Nanobody variants against a putative pterin-4-alpha-carbinolamine dehydratase

The target is a putative pterin-4-alpha-carbinolamine dehydratase: MNRLSASERQAALRELPGWLELEEREAIGRSYQFKDFSEAFGFMTRVALAAEKADHHPEWRNVYRTVDVVLTTHDAGGVTERDVKLAKAMDAIAERCGAR

The starting nanobody, numbered sequentially rather than by an antibody scheme, is: EVQLVESGGGLVQPGGSLTLSCAASGFSISGYPMAWYRQAPGKKRELVAYINTYNLRLYMKSVKGRFTISRDNAKNSVYLQMNSLRAEDTAVYYCAAYSVKTLDEYWGQGTLVTVSS

Here is the predicted structure of the unmutated complex.
């Protein structure tokens, strides 16, 4: 089981500025703001390709130019390195799409 | 005119509690993600807690389990309940709203929280 310990999760979050912890369950989350819907959808499209390749998918919701993301590994019952890796990929993609 | 006005800050002993309030005017918070930030002397402003329009709640690790963000759309207000306060929680706390229609961010003037024995 690859579930990160609390200390491992904290260390990972230090490398993920803007990512926080959910209240209700063991998961990490971030809100991305884009210039408009086109950029937000472009971000989601690029992330979808990365997620499919990694066979690891976010829980997310888009409203206009905002994308709210939650990452957790259901089979592990918590946050794993797969979540951290996808979070880093999402941050890199978001930067290229002009996210804040 | 859009305004966010924080209140509820003050001096409190370690282990104590405070409730911060953020009253919004000029817009309805029901359509806006809201956040609390804080800035301690000599430190960068940091995101403490975030709540979106469907009550997704996120917290920085050092406050999770001690702080609770909530919204009351009928009172057009956002709250930060702070329990088990520590010296490192001393900071000016800012309420922020993020416009979903523009790139604008709205900020309050801040309320000072001092945790000292």
């Amino acid at each position: 089981m690859n579930r990160l310990s609390a200390s491992e999760r904290q260390a990972a979050l230090r490398e993920l500025p803007g990512w926080l912890e959910l209240e209700e369950r063991e998961a990490i989350g971030r809100s991305y703001q884009f210039k408009d819907f086109s950029e937000a959808f472009g971000f989601m499209t690029r992330v979808a390709l990365a997620a499919e390749k990694a066979d690891h998918h976010p829980e997310w919701r888009n409203v206009y130019r905002t994308v709210d993301v939650v990452l957790t590994t259901h089979d592990a019952g918590g946050v794993t390195e797969r979540d951290v890796k996808l979070a880093k990929a999402m941050d890199a993609i978001a930067e290229r799409c002009g996210a804040r | 005119e859009v305004q966010l006005v924080e209140s509820g800050g003050g001096l409190v002993q370690p282990g104590g509690s405070l409730t911060l309030s953020c009253a919004a005017s000029g817009f309805s918070i029901s359509g806006y993600p809201m956040a609390w930030y804080r800035q301690a002397p000599g430190k960068k402003r940091e995101l403490v807690a975030y709540i979106n329009t469907y009550n997704l709640r996120l917290y920085m690790k050092s406050v999770k389990g001690r702080f609770t963000i909530s919204r009351d759309n009928a009172k057009n207000s956002v709250y930060l309940q702070m329990n088990s306060l520590r010296a490192e929680d001393t900071a000016v706390y800012y309420c922020a709203a993020y416009s979903v229609k523009t790139l604008d961010e709205y900020w309050g003037q801040g309320t000072l929280v001092t945790v000292s024995s």

Every structure and every effect on binding described here is computed, not measured.

Round 1. Is N55L, in the binder's CDR2, positive, negative or null for affinity?

Prediction: Null, most likely. Neither asparagine nor leucine keeps a lasting contact with the target here, so the added hydrophobic surface probably has nothing to rest against. Binder Y59 gains a hydrogen bond to target E23 without evident benefit. The starting design remains the reference, the best so far, on which each new variant is built.

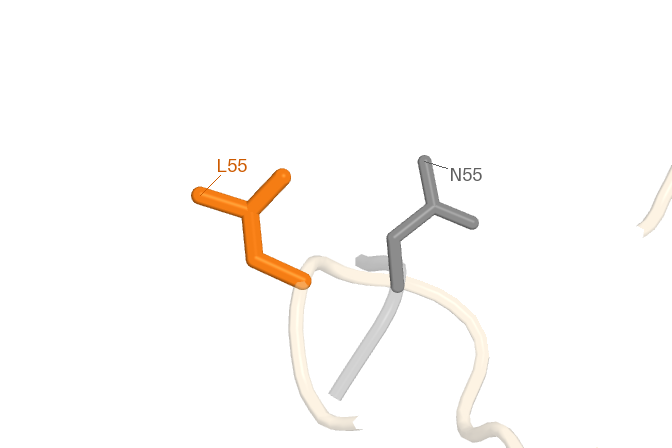
N55L, with the old side chain gray and the new one orange; target residues, blue in close-ups, are too distant to be drawn here. Each close-up shows one of several predicted models, with close polar atoms joined by dashes; the discussion ignores those that don't recur across predictions.

Round 2. Should the variant with N52H and Y59N, both in CDR2, be considered a downgrade from the reference?

Prediction: Yes, a severe one. In the reference, binder N52 hydrogen-bonds to target D68, while binder Y59 pairs its backbone with target E21 and lies against E23. The variant cannot be placed reliably on the target, so its contacts are unknown and this round cannot divide the blame. Both changes are dropped.

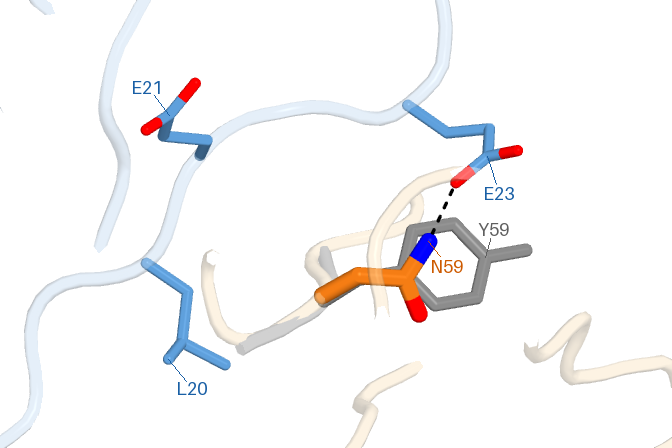
Y59N, with target L20, E21 and E23.

Round 3. What does L58D, in CDR2, do to the interaction with the target?

Prediction: It loosens the interaction greatly. Binder L58 rests on target L20, L22 and G29, a nonpolar patch, and with aspartate no dependable bound arrangement emerges. A likely reason is that a carboxylate would have to shed water there without finding a polar partner. Leucine stays.

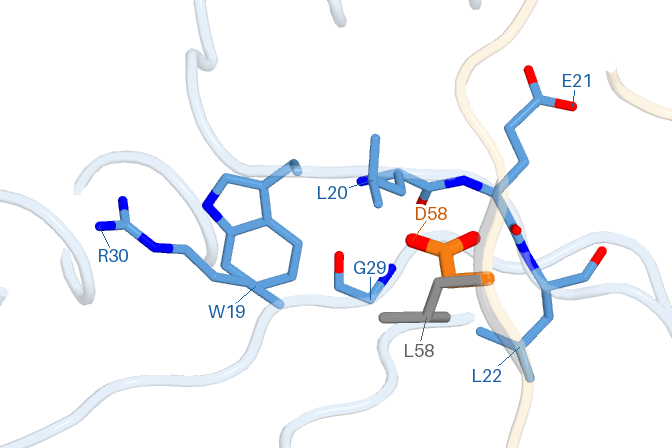
L58D, with target residues including L20, L22 and G29.

Round 4. Up, down or flat: how does L58M affect binding?

Prediction: Up. Methionine covers the same target residues as leucine, L20, L22 and G29, and its longer, flexible, still nonpolar side chain may fit them better. Binder Y59 also gains a hydrogen bond to target E23, but that bond brought no improvement in round 1, so the contacts alone do not explain the gain. The L58M variant becomes the reference.

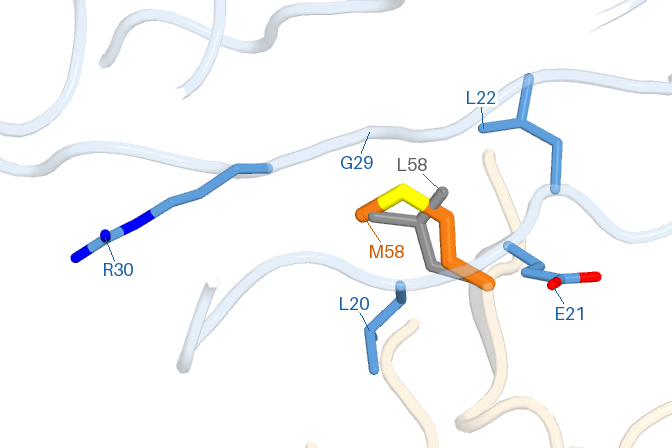
L58M, with target L20, E21, L22, G29 and R30.

Round 5. Do Y54F and L56F, together in CDR2, rate as positive, negative or null for affinity?

Prediction: Negative, most likely. Binder F54 still leans on target R61 but lacks the hydroxyl with which tyrosine bonds to target D68. Binder F56 keeps leucine's contact with target L22 and adds V70, and packing grows elsewhere, including between binder V100 and target V63. The lost hydrogen bond may outweigh these additions, though neither change is tested alone. Neither is kept.

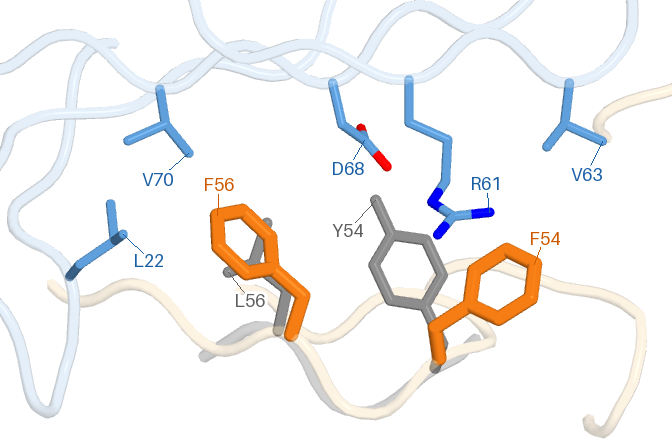
Y54F and L56F, with target residues including L22, R61, D68 and V70.

Round 6. Is the pairing of R57Y in CDR2 with L103F in CDR3 a downgrade from the reference?

Prediction: No, essentially a lateral move. Binder Y57 preserves the backbone bond and packing with target E23 but gives up arginine's salt bridge, and binder Y59 loses its hydrogen bond to that glutamate. Binder F103 keeps leucine's contacts with target K35 and R100, extends to Q33 and F34, and adds a backbone hydrogen bond to R100. Losses and gains may cancel, or both may be small. The reference stands.

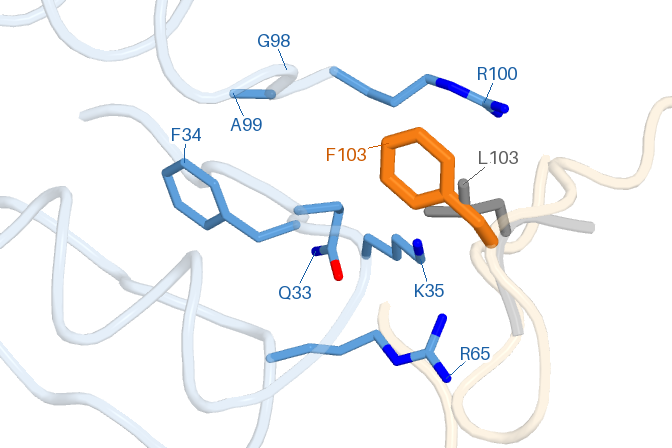
L103F, with target residues including Q33, F34, K35 and R100.

Round 7. What do the CDR2 changes Y54H and R57E do to the interaction?

Prediction: They loosen it. Binder H54 stays against target R61 but, like phenylalanine, makes no hydrogen bond to target D68. Binder E57 retains only the backbone bond to target E23, replacing a salt bridge with a like charge, and the bond from binder Y59 to E23 also goes. Either change could be responsible, and extra packing by binder Y50, L56 and M58 does not compensate. Both are discarded.

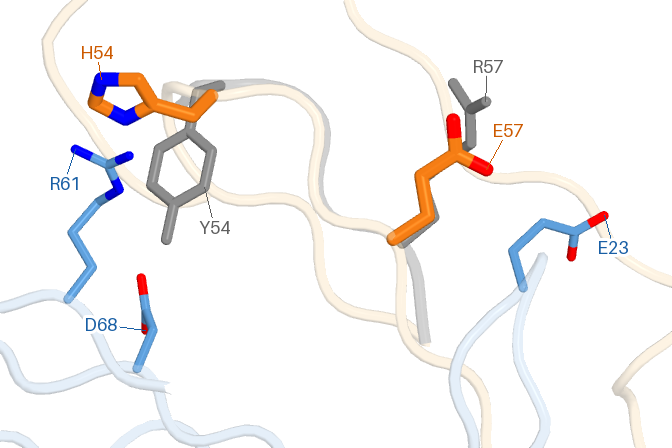
Y54H and R57E, with target E23, R61 and D68.

Round 8. Does binding go up, go down or stay flat with N52H alone?

Prediction: Down, sharply. Binder N52 hydrogen-bonds to target D68, whereas the histidine variant yields no trustworthy model of the complex. The ring may be too bulky for this spot. This change alone is enough to produce a loss like that of round 2, which leaves the effect of Y59N unknown. The reference is unchanged.

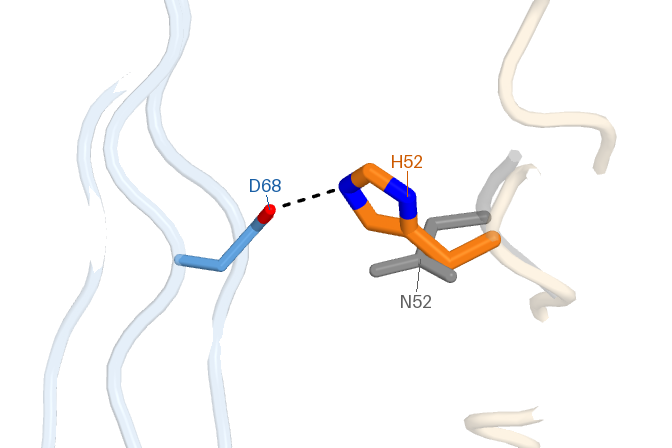
N52H, with target D68.

Round 9. How would you rate N52S for affinity: positive, negative or null?

Prediction: Positive, most likely. Serine gives up asparagine's hydrogen bond and only grazes target D68. However, binder Y50 and L56 now pack against D68, and binder M58 reaches target R30. Taken with the histidine result, this suggests that small size matters more at position 52 than the bond, perhaps because it lets the neighbours settle closer. N52S is carried forward.

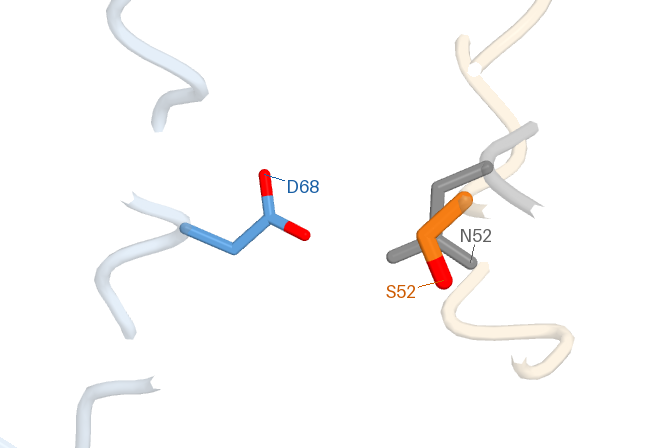
N52S, with target D68.

Round 10. Should P33S in CDR1, combined with Y98F in CDR3, count as a downgrade?

Prediction: No, an upgrade. The changed residues' own contacts do not explain it. Binder P33 brushes target Q33 and T66, serine brushes only Q33, and binder F98 touches Q33 less than tyrosine does. The gains appear further along CDR3, where binder V100 forms backbone hydrogen bonds with target R65 and T66, and binder K101 meets target Y64. One or both changes may let the loop seat differently. Both enter the reference.

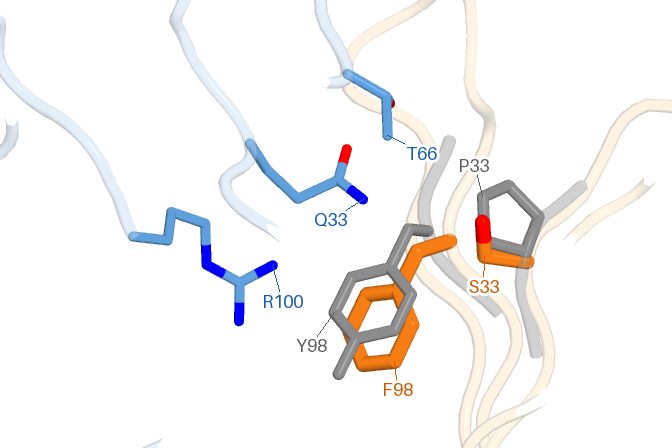
P33S and Y98F, with target Q33, T66 and R100.

Round 11. What happens to the interaction with F98W and L103Y, both in CDR3?

Prediction: Nothing notable; the interaction holds. Binder W98 presses on target Q33, which phenylalanine only skims. Binder Y103 keeps leucine's contact with target K35 but loses the one with R65. Larger aromatic side chains seem to offer no net advantage here, and neither is adopted.

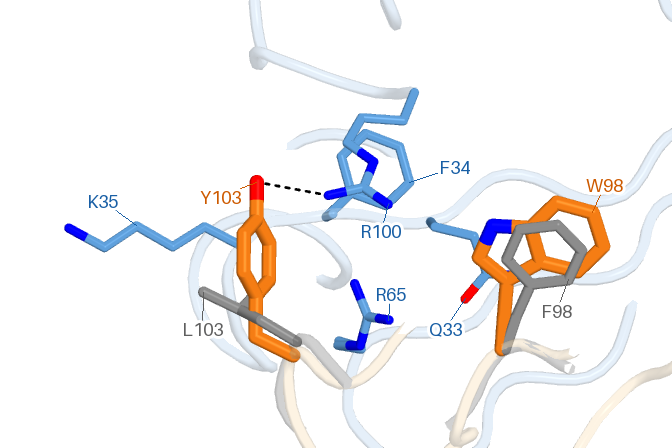
F98W and L103Y, with target Q33, F34, K35, R65 and R100.

Round 12. Up, down or flat: where does V100T, in CDR3, take binding?

Prediction: Down. Binder V100 sits against target V63 while its backbone bonds to target R65 and T66. Threonine has nearly the same shape, yet makes only glancing contact with the target stretch from V63 to T66. Swapping a methyl for a hydroxyl probably weakens the nonpolar contact that holds the backbone in position. Valine stays.

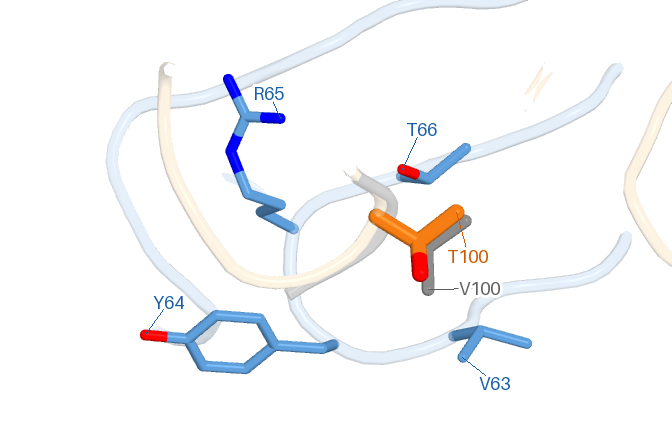
V100T, with target V63, Y64, R65 and T66.

Round 13. Is K101D, also in CDR3, positive, negative or null for affinity?

Prediction: Negative, most likely. Binder K101 lies against target Y64, which the short aspartate hardly reaches, and neighbouring binder V100 loses its backbone bonds to target R65 and T66. Lysine's long, positively tipped chain suits an aromatic ring and may help steady this part of the loop. It is retained.

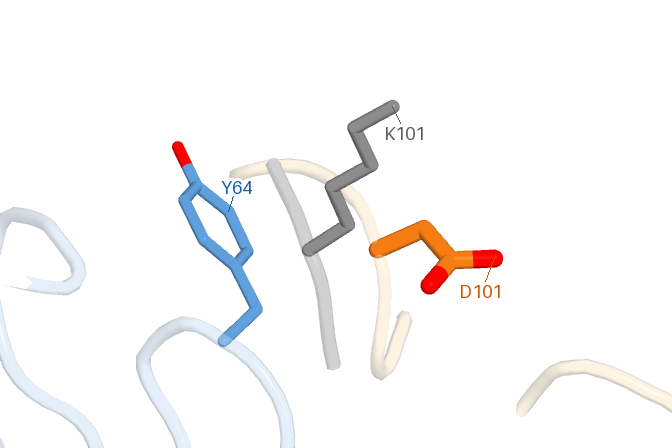
K101D, with target Y64.

Round 14. Would Y54L in CDR2 with S99R in CDR3 be a downgrade from the reference?

Prediction: Yes, a large one. Binder L54 still contacts target R61 but loses tyrosine's packing and hydrogen bond with target D68. Binder R99 keeps serine's backbone bond to target R65, yet binder V100 loses its backbone pairing with R65, and binder L103 leaves target K35. Both loops appear disturbed, though the share of each change is unknown. Neither goes forward.

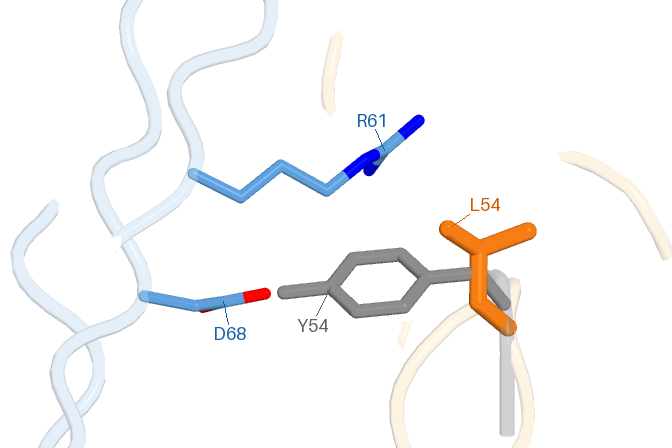
Y54L, with target R61 and D68.

Round 15. What do Y59I in CDR2 and F98D in CDR3 do to the interaction?

Prediction: They tighten it. Binder D98 forms a salt bridge with target R100, where phenylalanine only brushes target Q33. Binder I59 keeps the backbone pairing with target E21 and the packing on E23, losing tyrosine's hydrogen bond to E23. Meanwhile the backbone of binder framework residue I69 gains a bond to E23, and binder M58 loses contact with target L22. The new charge pair is a plausible cause, but it is not isolated. Both changes join the reference.

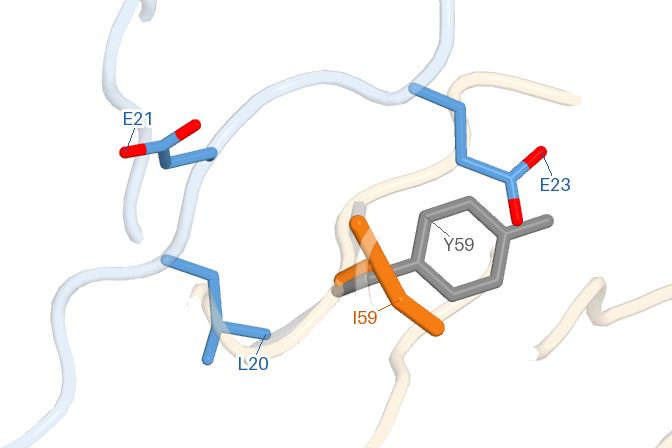
Y59I, with target L20, E21 and E23.

Round 16. Is binding up, down or flat with S33Q in CDR1 and S99T in CDR3?

Prediction: Down, by a wide margin. The binder's new glutamine hydrogen-bonds to target Q33, which serine only grazes, but binder T99 loses the backbone bond to target R65 and holds no stable contact. Binder V100 leaves target V63 and trades its backbone pairing with R65 for a different hydrogen bond to that residue, while binder Y54 stops packing on target D68. Added bulk at either position may displace CDR3. Both changes are dropped.

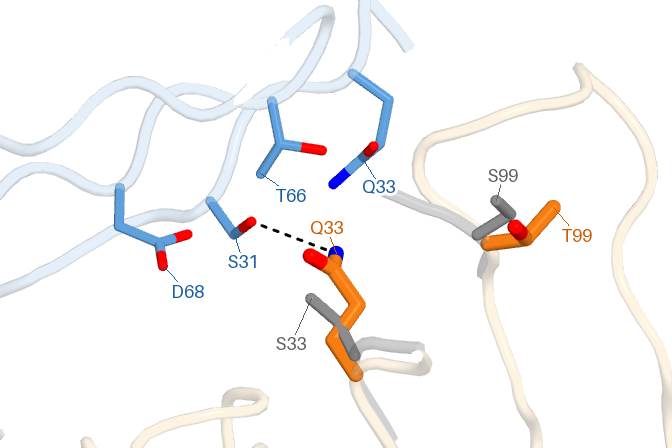
S33Q and S99T, with target S31, Q33, T66 and D68.

The best design overall is the reference from round 15, which is predicted to bind far better than the start. It carries P33S, N52S, L58M, Y59I and Y98D: EVQLVESGGGLVQPGGSLTLSCAASGFSISGYSMAWYRQAPGKKRELVAYISTYNLRMIMKSVKGRFTISRDNAKNSVYLQMNSLRAEDTAVYYCAADSVKTLDEYWGQGTLVTVSS

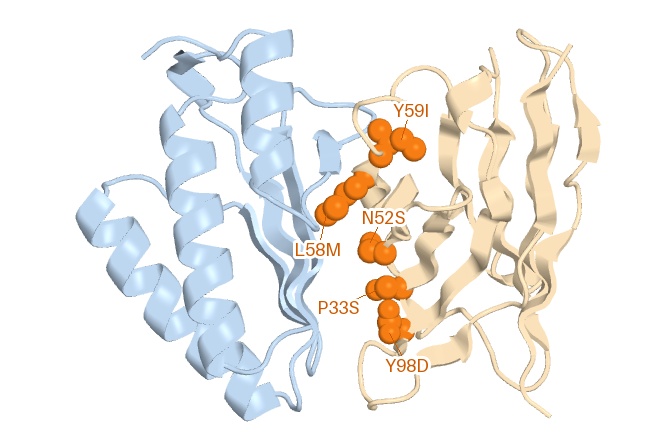
The whole final complex, with the target pale blue, the binder pale orange and the side chains that differ from the start as orange spheres.

The predictions favor a binder that lays CDR2 along the target's strands and sets CDR3 against its loops. In CDR2, binder positions 57 and 59 pair their backbones with target E23 and E21, supported by salt bridges from binder R57 and framework K64. Position 58 calls for a nonpolar side chain over target L20 and G29, with methionine the best of those tried. Around target D68, the favored arrangement is hydrogen-bonding tyrosines at binder 50 and 54 with a small serine at 52. Every variant that replaces Y54 fares worse, though each also carries a second change.

In CDR3, the predictions favor binder V100 against target V63 and K101 against target Y64, which appear to sustain the backbone bonds to target R65 and T66. Serines at binder 33 and 99, and an aspartate at 98 facing target R100, are also favored, on the evidence of paired changes only. Positions 55 and 103 seem more tolerant. The changes to avoid are histidine at 52, aspartate at 58 or 101 and threonine at 100, and probably also an acid at 57 or extra bulk at 33 and 99.